# Reading a nanobody interface with salicylate 5-hydroxylase

The starting design was a 120-residue nanobody modelled against the small oxygenase component of salicylate 5-hydroxylase. All structures and binding outcomes here were estimated by computation, and none was measured.

Target sequence: MSTIPMVNFEIHMALSRLYADYALAVDSGQWDLWPEFFTEQCVYKLIPRENHERGFPLCTLSFTSKGMLKDRVYGIQETLYHDPYYQRHVVGAPVVRSVEGDRIHAEANYAVFRTKLDKASTVFNVGRYIDTIVLTPEGLKFAERLCVYDSEMIPNAIIYPI

Starting nanobody: QVQLQESGGGLVQPGGSLRLSCAASGFTFSILKEYWVRQAPEKGLEWVSTIEIYDGDTYYKDSVKGRFTVSRDNAKNTLYLQMNSLKPEDAAQYYCATVTLEGQLLRTYRGQGTQVTVSS

Predicted starting complex, target first:
Amino acid sequence: MSTIPMVNFEIHMALSRLYADYALAVDSGQWDLWPEFFTEQCVYKLIPRENHERGFPLCTLSFTSKGMLKDRVYGIQETLYHDPYYQRHVVGAPVVRSVEGDRIHAEANYAVFRTKLDKASTVFNVGRYIDTIVLTPEGLKFAERLCVYDSEMIPNAIIYPI
Amino acid sequence: QVQLQESGGGLVQPGGSLRLSCAASGFTFSILKEYWVRQAPEKGLEWVSTIEIYDGDTYYKDSVKGRFTVSRDNAKNTLYLQMNSLKPEDAAQYYCATVTLEGQLLRTYRGQGTQVTVSS
């Protein structure tokens, strides 16, 4: 099997940076940054693992444009008076699965922990990202991010981005 | 049509107690959490307490912790705030607010409020 990387070192470093910057921005409550990690025409979905594996179309969340991501940010900023918990992503190194022109298909494991005020940290959402990333003049951006999570039980609504 | 109606406000002496209620009706959507917020004259809205509907977890602003208790009667779709050991700084218009998920839209509904006055 080939040991030659599908992308050069510079692109690989940029991918690692994209994944880290995304997680840090979301976890620090910088909601205005979240849509800017995506292209104008994009897909962001939260999908239970069984639905994804069986090809069922039902998603927990399905946003199909940057405008919809911005609408979600507006909802977060205008509907929540107080939500006193921290969220923390731990994201594995992205693995490039294929490259098709300017599109990079990558996957990464993720775990999101939630720490409510005066309570121990708990596992909130665990799964993997299935991503399509595009090189743009402004750098790497997500054209598609599928958050395929392992729990089939619906917790409290997932309000903040995964 | 969605309605939230607060009640139970009134005049009370320092150290007294009041129980506020918020009756909710007309919701055909999932309710995620409910808040009590308050507004004193010439001040902005101030968050007081939260109850999460799914797990029943409760949260309080530090200045009311130990004195106020939020609760919910799910069968009656009614939110309560038990306020004990009231202080003059607790005087405000108190509102309940309900956060819903309507498809993929987060929305907040807020009632008209009920006045709490604390004076000797």
């Amino acid at each position: 099997m080939s040991t030659i990387p599908m992308v050069n070192f510079e692109i690989h470093m940029a991918l690692s940076r994209l994944y880290a910057d995304y997680a840090l921005a979301v976890d620090s409550g910088q909601w205005d940054l979240w849509p800017e990690f995506f292209t104008e025409q994009c897909v962001y979905k939260l999908i239970p693992r069984e639905n994804h594996e069986r090809g069922f179309p039902l998603c927990t969340l399905s946003f199909t444009s940057k405008g919809m991501l911005k609408d979600r940010v507006y909802g977060i900023q205008e509907t929540l008076y107080h939500d006193p918990y921290y969220q923390r992503h731990v994201v594995g190194a992205p693995v490039v699965r294929s490259v098709e022109g300017d599109r990079i298909h990558a996957e990464a494991n993720y775990a999101v922990f939630r720490t409510k005020l005066d309570k121990a940290s708990t596992v909130f959402n665990v799964g993997r990202y299935i991503d399509t990333i595009v090189l743009t003049p402004e750098g790497l951006k997500f054209a598609e991010r599928l958050c395929v999570y392992d729990s089939e039980m619906i917790p409290n609504a997932i309000i903040y981005p995964i | 049509q969605v309605q939230l109606q607060e009640s139970g406000g009134g005049l009370v002496q320092p150290g007294g107690s009041l129980r506020l209620s918020c009756a909710a009706s007309g919701f055909t959507f999932s309710i995620l959490k409910e808040y009590w917020v308050r507004q004193a004259p010439e001040k902005g809205l101030e968050w007081v307490s939260t109850i999460e509907i799914y797990d029943g977890d409760t949260y309080y602003k530090d200045s009311v912790k130990g004195r106020f208790t939020v609760s919910r009667d799910n069968a009656k779709n009614t939110l309560y705030l038990q306020m004990n050991s009231l202080k003059p700084e607790d005087a405000a218009q108190y509102y309940c607010a309900t956060v819903t998920l309507e498809g993929q839209l987060l929305r907040t509904y807020r009632g008209q409020g009920t006045q709490v006055t604390v004076s000797s």

Residues are numbered sequentially along each chain, without an antibody numbering scheme.

The nanobody sat around a target loop carrying Leu80, Tyr81 and His82. Binder Tyr35, in CDR1, lay against this loop and hydrogen-bonded to its backbone, while framework residues Val37, Leu45 and Trp47 gathered around target Tyr81. On one flank, Asp55 and Asp57 of CDR2 formed salt bridges with target Lys116. On the other, CDR3 placed Gln104 against a target strand and Leu106 against the target helix bearing Arg72, Gly75 and Ile76. This design served as the current lead until a variant bettered it.

## Step 1: Y35F and D55P

The Y35F/D55P variant was predicted to bind less avidly than the current lead and was dropped. Phenylalanine lacked the hydroxyl for hydrogen bonding to the backbone of target Tyr81 and His82, and proline removed a charge paired with target Lys116. No reliable pose emerged, and either swap could have been responsible.

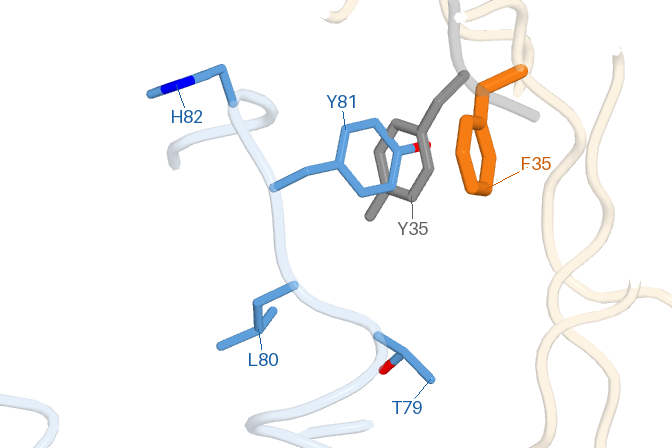
Y35F beside target Leu80, Tyr81 and His82, with the old side chain gray, the new one orange and target residues blue. Here and below, any dashes link polar atoms that lie close in one sampled model; the text follows the consensus of the predictions, so the two can differ.

## Step 2: L101Q and Q104Y

Predicted binding strength with L101Q and Q104Y was far higher, and this variant became the current lead. Binder Leu101 had only grazed the target, whereas Gln101 lay against target Leu61 and hydrogen-bonded to Arg72. Binder Tyr104 gave up glutamine's contacts with target Leu61 and Ser62, kept Phe63 and Arg72, and reached Met68 and Asp71, hydrogen-bonding to the latter. Binder Leu105 also settled against that aspartate. A fuller grip on the helix probably explained the gain, though the swaps' shares could not be separated.

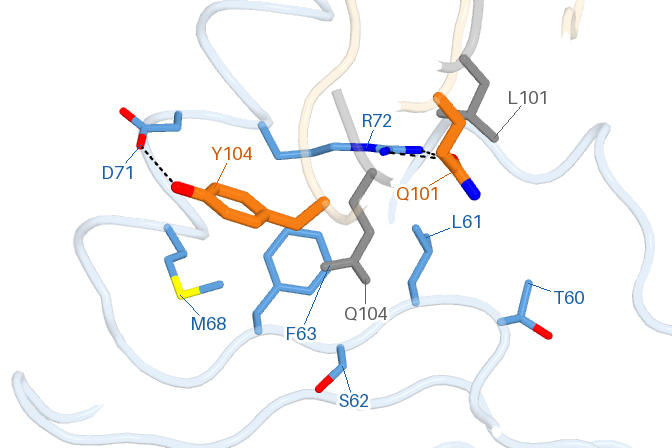
Q104Y and L101Q with target Leu61, Phe63, Met68, Asp71 and Arg72.

## Step 3: K33I

Introduced into the binder, K33I left the computed affinity about the same and was not kept. Lysine's salt bridge to target Asp83 disappeared, and isoleucine only brushed that residue and Leu80. The bridge may have been worth little, or its loss was offset as binder Asp57 regained one with target Lys119.

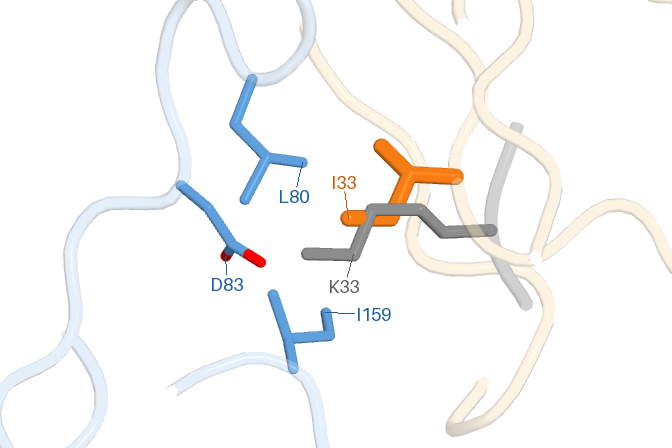
K33I near target Leu80, Asp83 and Ile159.

## Step 4: E34M

Relative to the current lead, E34M greatly weakened the modelled association and was set aside. Binder Glu34 had made no persistent target contact, and the variant could not be placed with confidence, so contacts did not explain the drop.

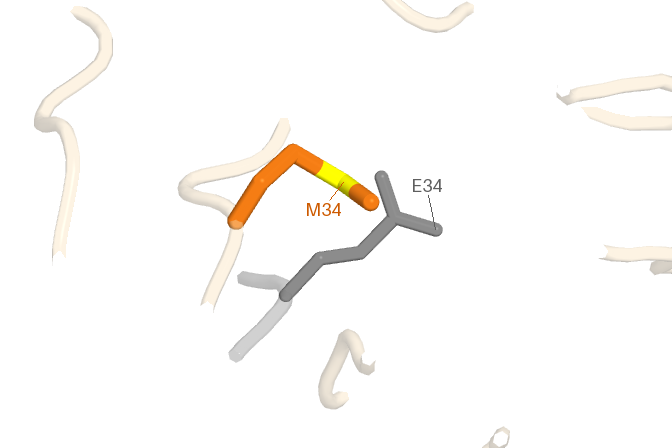
E34M, with no target residue close enough to draw.

## Step 5: D57E

The D57E variant was expected to bind about as well as the current lead, which stayed in place. Glutamate preserved the salt bridge to target Lys116, suggesting that the flexible lysine could accommodate either length of acid.

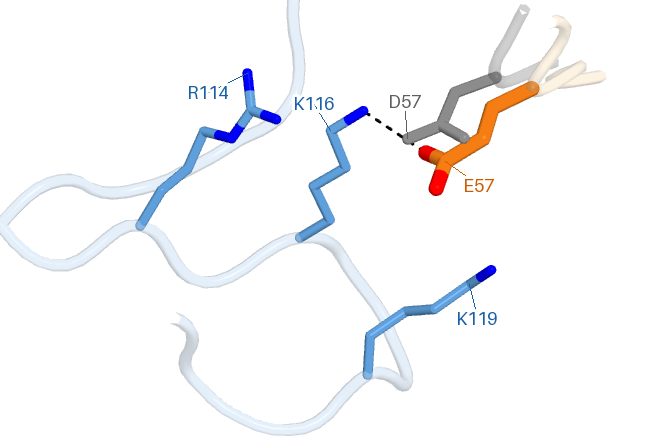
D57E with target Arg114, Lys116 and Lys119.

## Step 6: E34M and D55E

Computed binding strength with E34M and D55E was far lower, and neither was retained. Binder Asp55 had only skimmed target Arg114 in the current lead, and the variant had no dependable pose. Since E34M alone had behaved similarly, this said little about D55E.

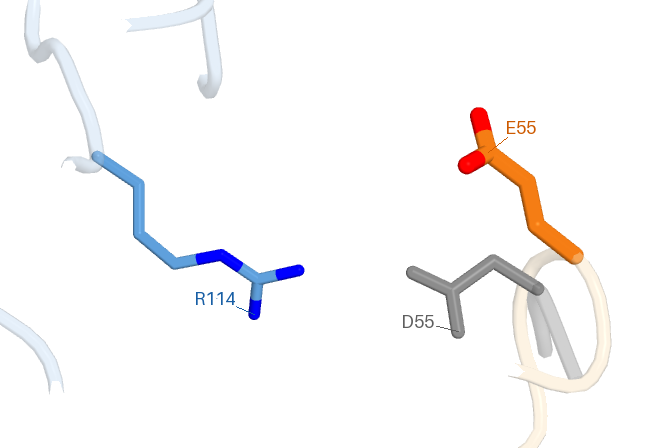
D55E near target Arg114, with the variant laid onto the earlier design's pose.

## Step 7: Y35M and L106Q

Together, Y35M and L106Q severely compromised the predicted affinity and were discarded. The binder lost the ring that had rested on target Tyr81 and His82, while a polar amide replaced the leucine against target Arg72, Gly75 and Ile76. Both patches may have suffered, but there was no trustworthy pose to inspect.

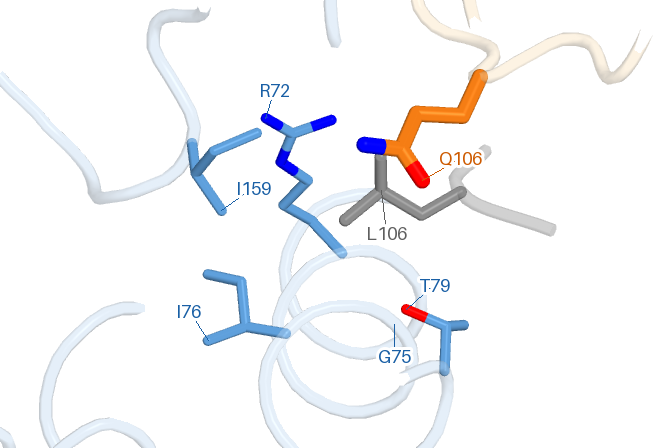
L106Q with target Arg72, Gly75, Ile76 and Ile159.

## Step 8: L106E

Compared with the current lead, L106E sharply weakened the predicted association and was rejected. Leucine had covered the target helix around Gly75 and Ile76. Burying a carboxylate on that largely nonpolar surface would probably be costly, although the variant gave no convincing pose to confirm it.

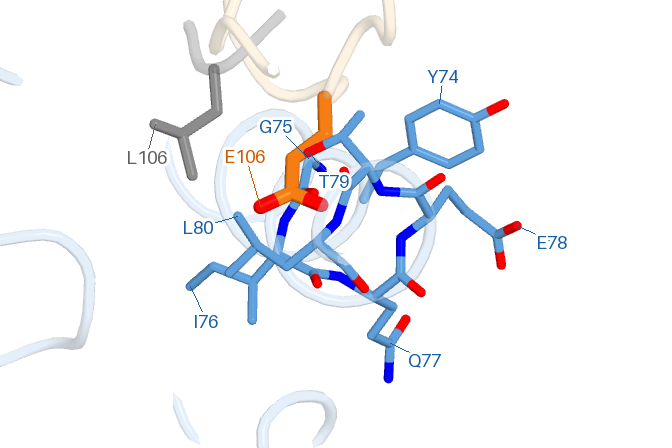
L106E near target Gly75, Ile76 and Thr79, with the variant laid onto the earlier design's pose.

## Step 9: Q101Y

The Q101Y variant was predicted to bind far less avidly, so glutamine stayed. Binder Gln101 had touched target Leu61 and hydrogen-bonded to Arg72. The variant's placement was uncertain, but a rigid ring may have been too bulky for a site that had accepted leucine and glutamine.

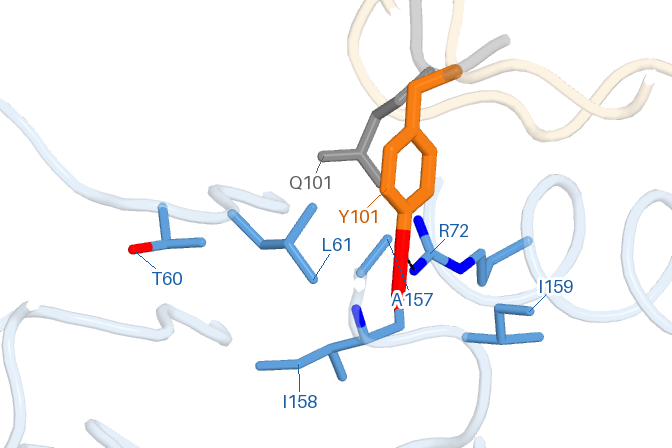
Q101Y with target Leu61, Arg72 and Ala157.

## Step 10: F29S and K33Y

Modelled binding strength with F29S and K33Y was higher, and both entered the current lead. Binder Tyr33 traded the salt bridge with target Asp83 for packing against Pro84 and Ile159, while binder Thr50 and Tyr59 gained contact with target His82. The ring plausibly reached nonpolar surface that isoleucine had missed. Binder position 29 made no lasting contact before or after, but an indirect contribution remained possible.

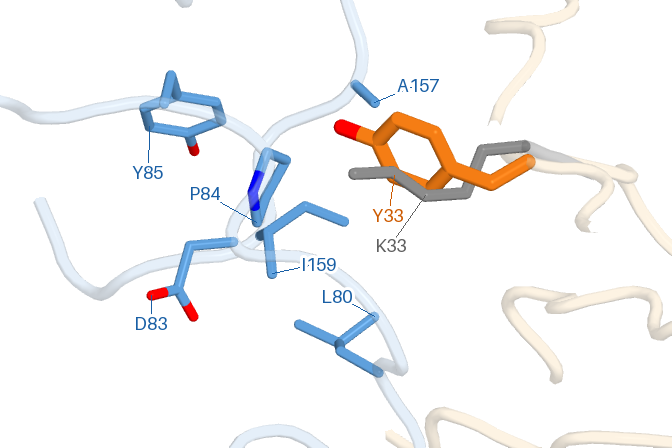
K33Y among target Leu80, Asp83, Pro84 and Ile159.

## Step 11: Y35F and T50L

Introducing Y35F and T50L greatly reduced the computed affinity, and the pair was dropped. Binder Phe35 held target Tyr81 but lost His82. Binder Leu50 still touched that histidine but could not replace threonine's hydrogen bond. Removing both hydroxyls probably left this polar spot poorly served. Farther away, binder Lys65 lost a salt bridge to target Asp118.

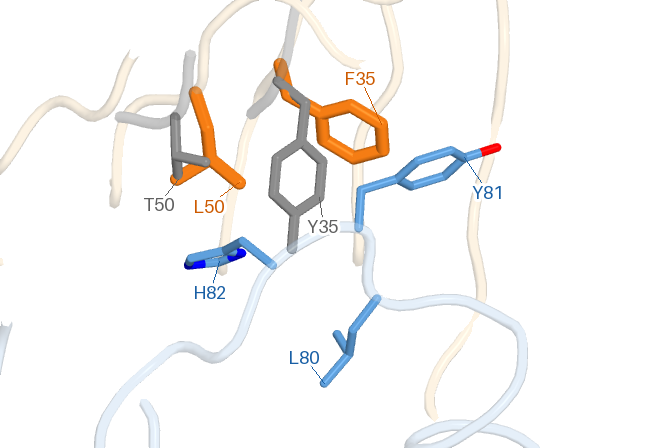
Y35F and T50L beside target Leu80, Tyr81 and His82.

## Step 12: Y35L and L105Y

Relative to the current lead, Y35L with L105Y weakened the modelled association and was not adopted. Binder Leu35 retained target Tyr81 but no longer reached His82, which also lost binder Tyr59. Binder Tyr105 lay on target Asp71 as leucine had. Poorer coverage of the histidine was a plausible cause, though either swap could have contributed.

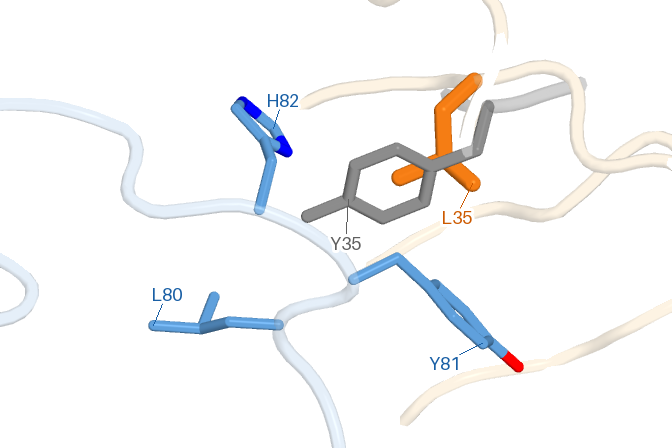
Y35L beside target Leu80, Tyr81 and His82.

## Step 13: L105W

The L105W variant was expected to bind less avidly, so leucine remained. Tryptophan rested on the same target residue, Asp71, and binder Lys65 lost its bridge to target Asp118. The extra bulk found no new partner and may have shifted the fit.

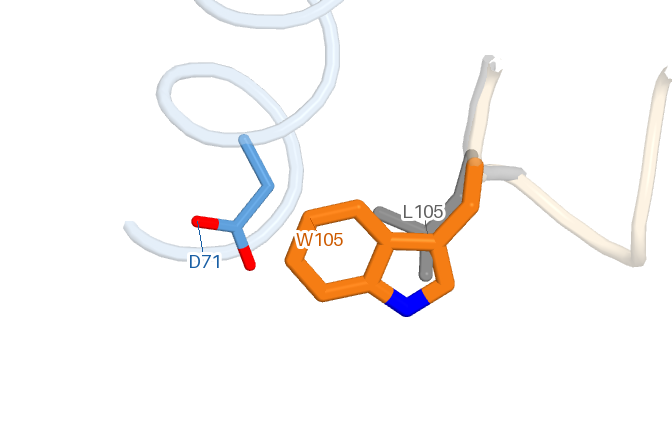
L105W with target Asp71.

## Step 14: E34M

Predicted binding strength with E34M was higher this time, and the swap joined the current lead. Methionine made no stable target contact, but its neighbours gained some: binder Tyr33 reached target Leu80 and His82, and binder Tyr35 hydrogen-bonded to that histidine as binder Thr50 ceased to.

The effect was probably indirect, through the positioning of CDR1. The same swap had fared very badly before F29S and K33Y were present, a reminder that an outcome depends on the surrounding sequence.

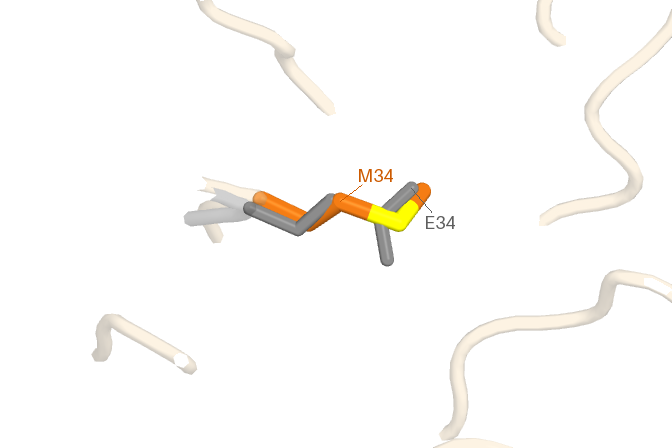
E34M, with no target residue near enough to be shown.

## Step 15: L106Y

Placed in the binder, L106Y severely compromised the predicted affinity and was discarded. Leucine had fitted against target Arg72, Gly75, Ile76 and Ile159, whereas the variant had no credible pose. Alongside the glutamine and glutamate results, this suggested a site needing both modest size and nonpolar character.

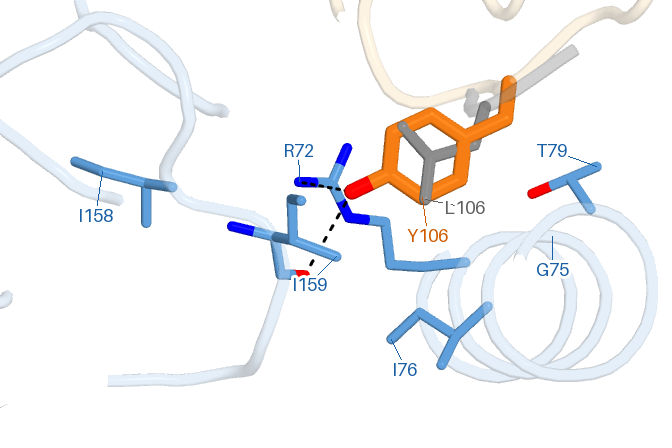
L106Y with target Arg72, Gly75, Ile76 and Ile159.

## Step 16: Y35H and Y54G

Against the current lead, Y35H with Y54G weakened the computed association and was not kept. Binder His35 preserved packing with target Tyr81 and His82 but lost tyrosine's hydrogen bonds, perhaps because it was too short. Binder Gly54 scarcely reached target Asn156, where a ring had rested. Either loss could have outweighed the new contacts elsewhere.

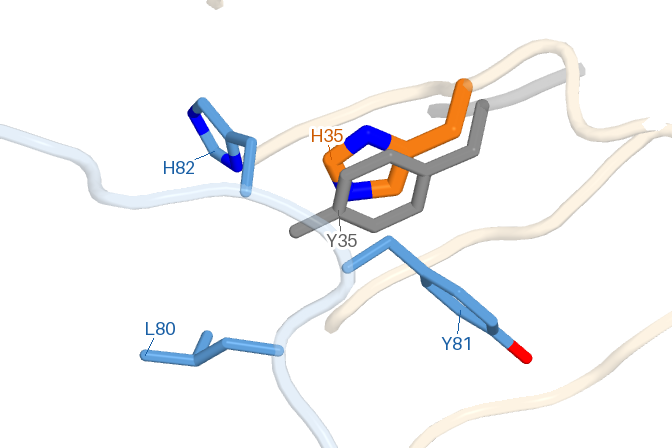
Y35H beside target Leu80, Tyr81 and His82.

## Step 17: Y33E and V99T

The Y33E/V99T variant was predicted to bind far less avidly and was rejected. Binder Tyr33 had spanned target Leu80, His82, Pro84 and Ile159, a patch that glutamate only grazed. Binder Thr99 lost most of valine's packing against target Thr79 and Leu80, and binder Tyr35 parted from target His82. Both swaps added polarity where nonpolar contact had apparently been useful.

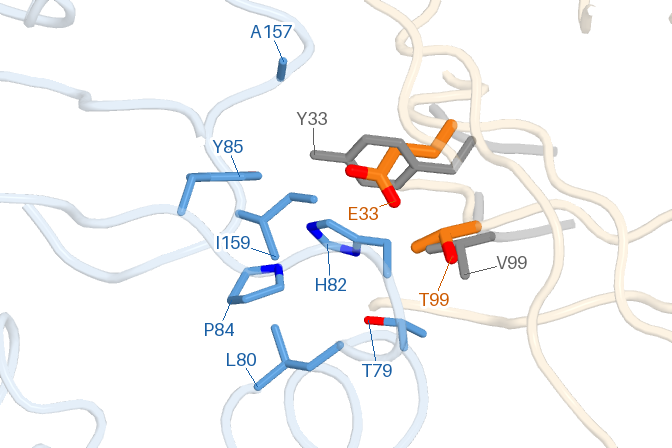
Y33E and V99T with target Thr79, Leu80, His82, Pro84 and Ile159.

## Step 18: S30R and Y33D

Modelled binding strength with S30R and Y33D was far lower, leaving the current lead unchanged. Binder Arg30 brushed target Ile154 and Asn156, where serine had made no regular contact. Binder Asp33 kept none of tyrosine's packing, and binder Tyr35 lost its hydrogen bond to target His82. This again implicated the missing ring, although neither acid was tried alone.

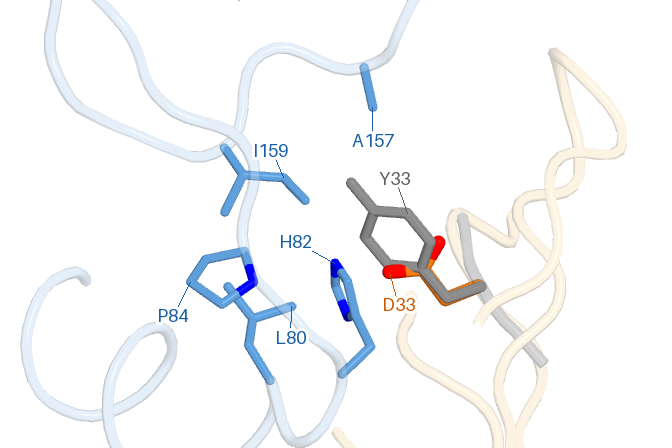
Y33D near target Leu80, His82, Pro84 and Ile159.

## The design with F29S, K33Y, E34M, L101Q and Q104Y

The best design overall emerged from step 14 and was predicted to bind far more strongly than the start, with a confidently modelled interface.

Final nanobody: QVQLQESGGGLVQPGGSLRLSCAASGFTSSILYMYWVRQAPEKGLEWVSTIEIYDGDTYYKDSVKGRFTVSRDNAKNTLYLQMNSLKPEDAAQYYCATVTQEGYLLRTYRGQGTQVTVSS

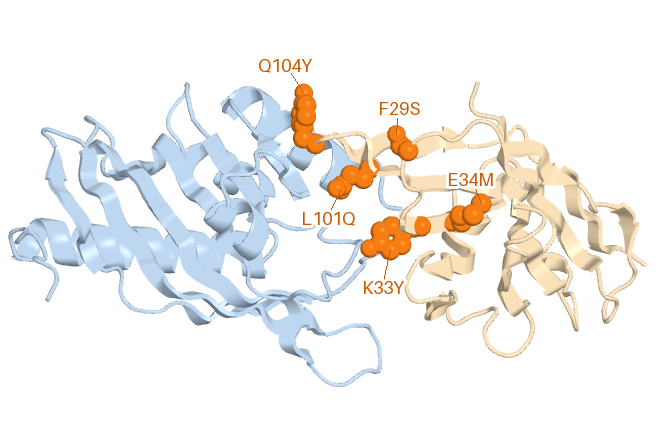
The whole final complex, with the target pale blue, the binder pale orange and side chains that differ from the start as orange spheres.

## What this target wants

The predictions favored aromatic packing and hydrogen bonding around the target loop from Leu80 to Pro84, supplied by binder Tyr33 and Tyr35 with support from Val37, Trp47, Thr50 and Val99. Every variant replacing binder Tyr35 fared worse, though each carried another swap. Methionine at binder position 34 helped only with Ser29 and Tyr33 present.

Along the target helix, they favored a slender hydrogen-bonding glutamine at binder position 101, tyrosine at 104, and leucines at 105 and 106. Acids in CDR2 complemented target Lys116 and Lys119, with either aspartate or glutamate serving at binder position 57.

The binder changes to avoid, by these predictions, were large rings at 101, 105 or 106, polar or charged groups at 106, and probably acids at 33 or any loss of the tyrosine at 35.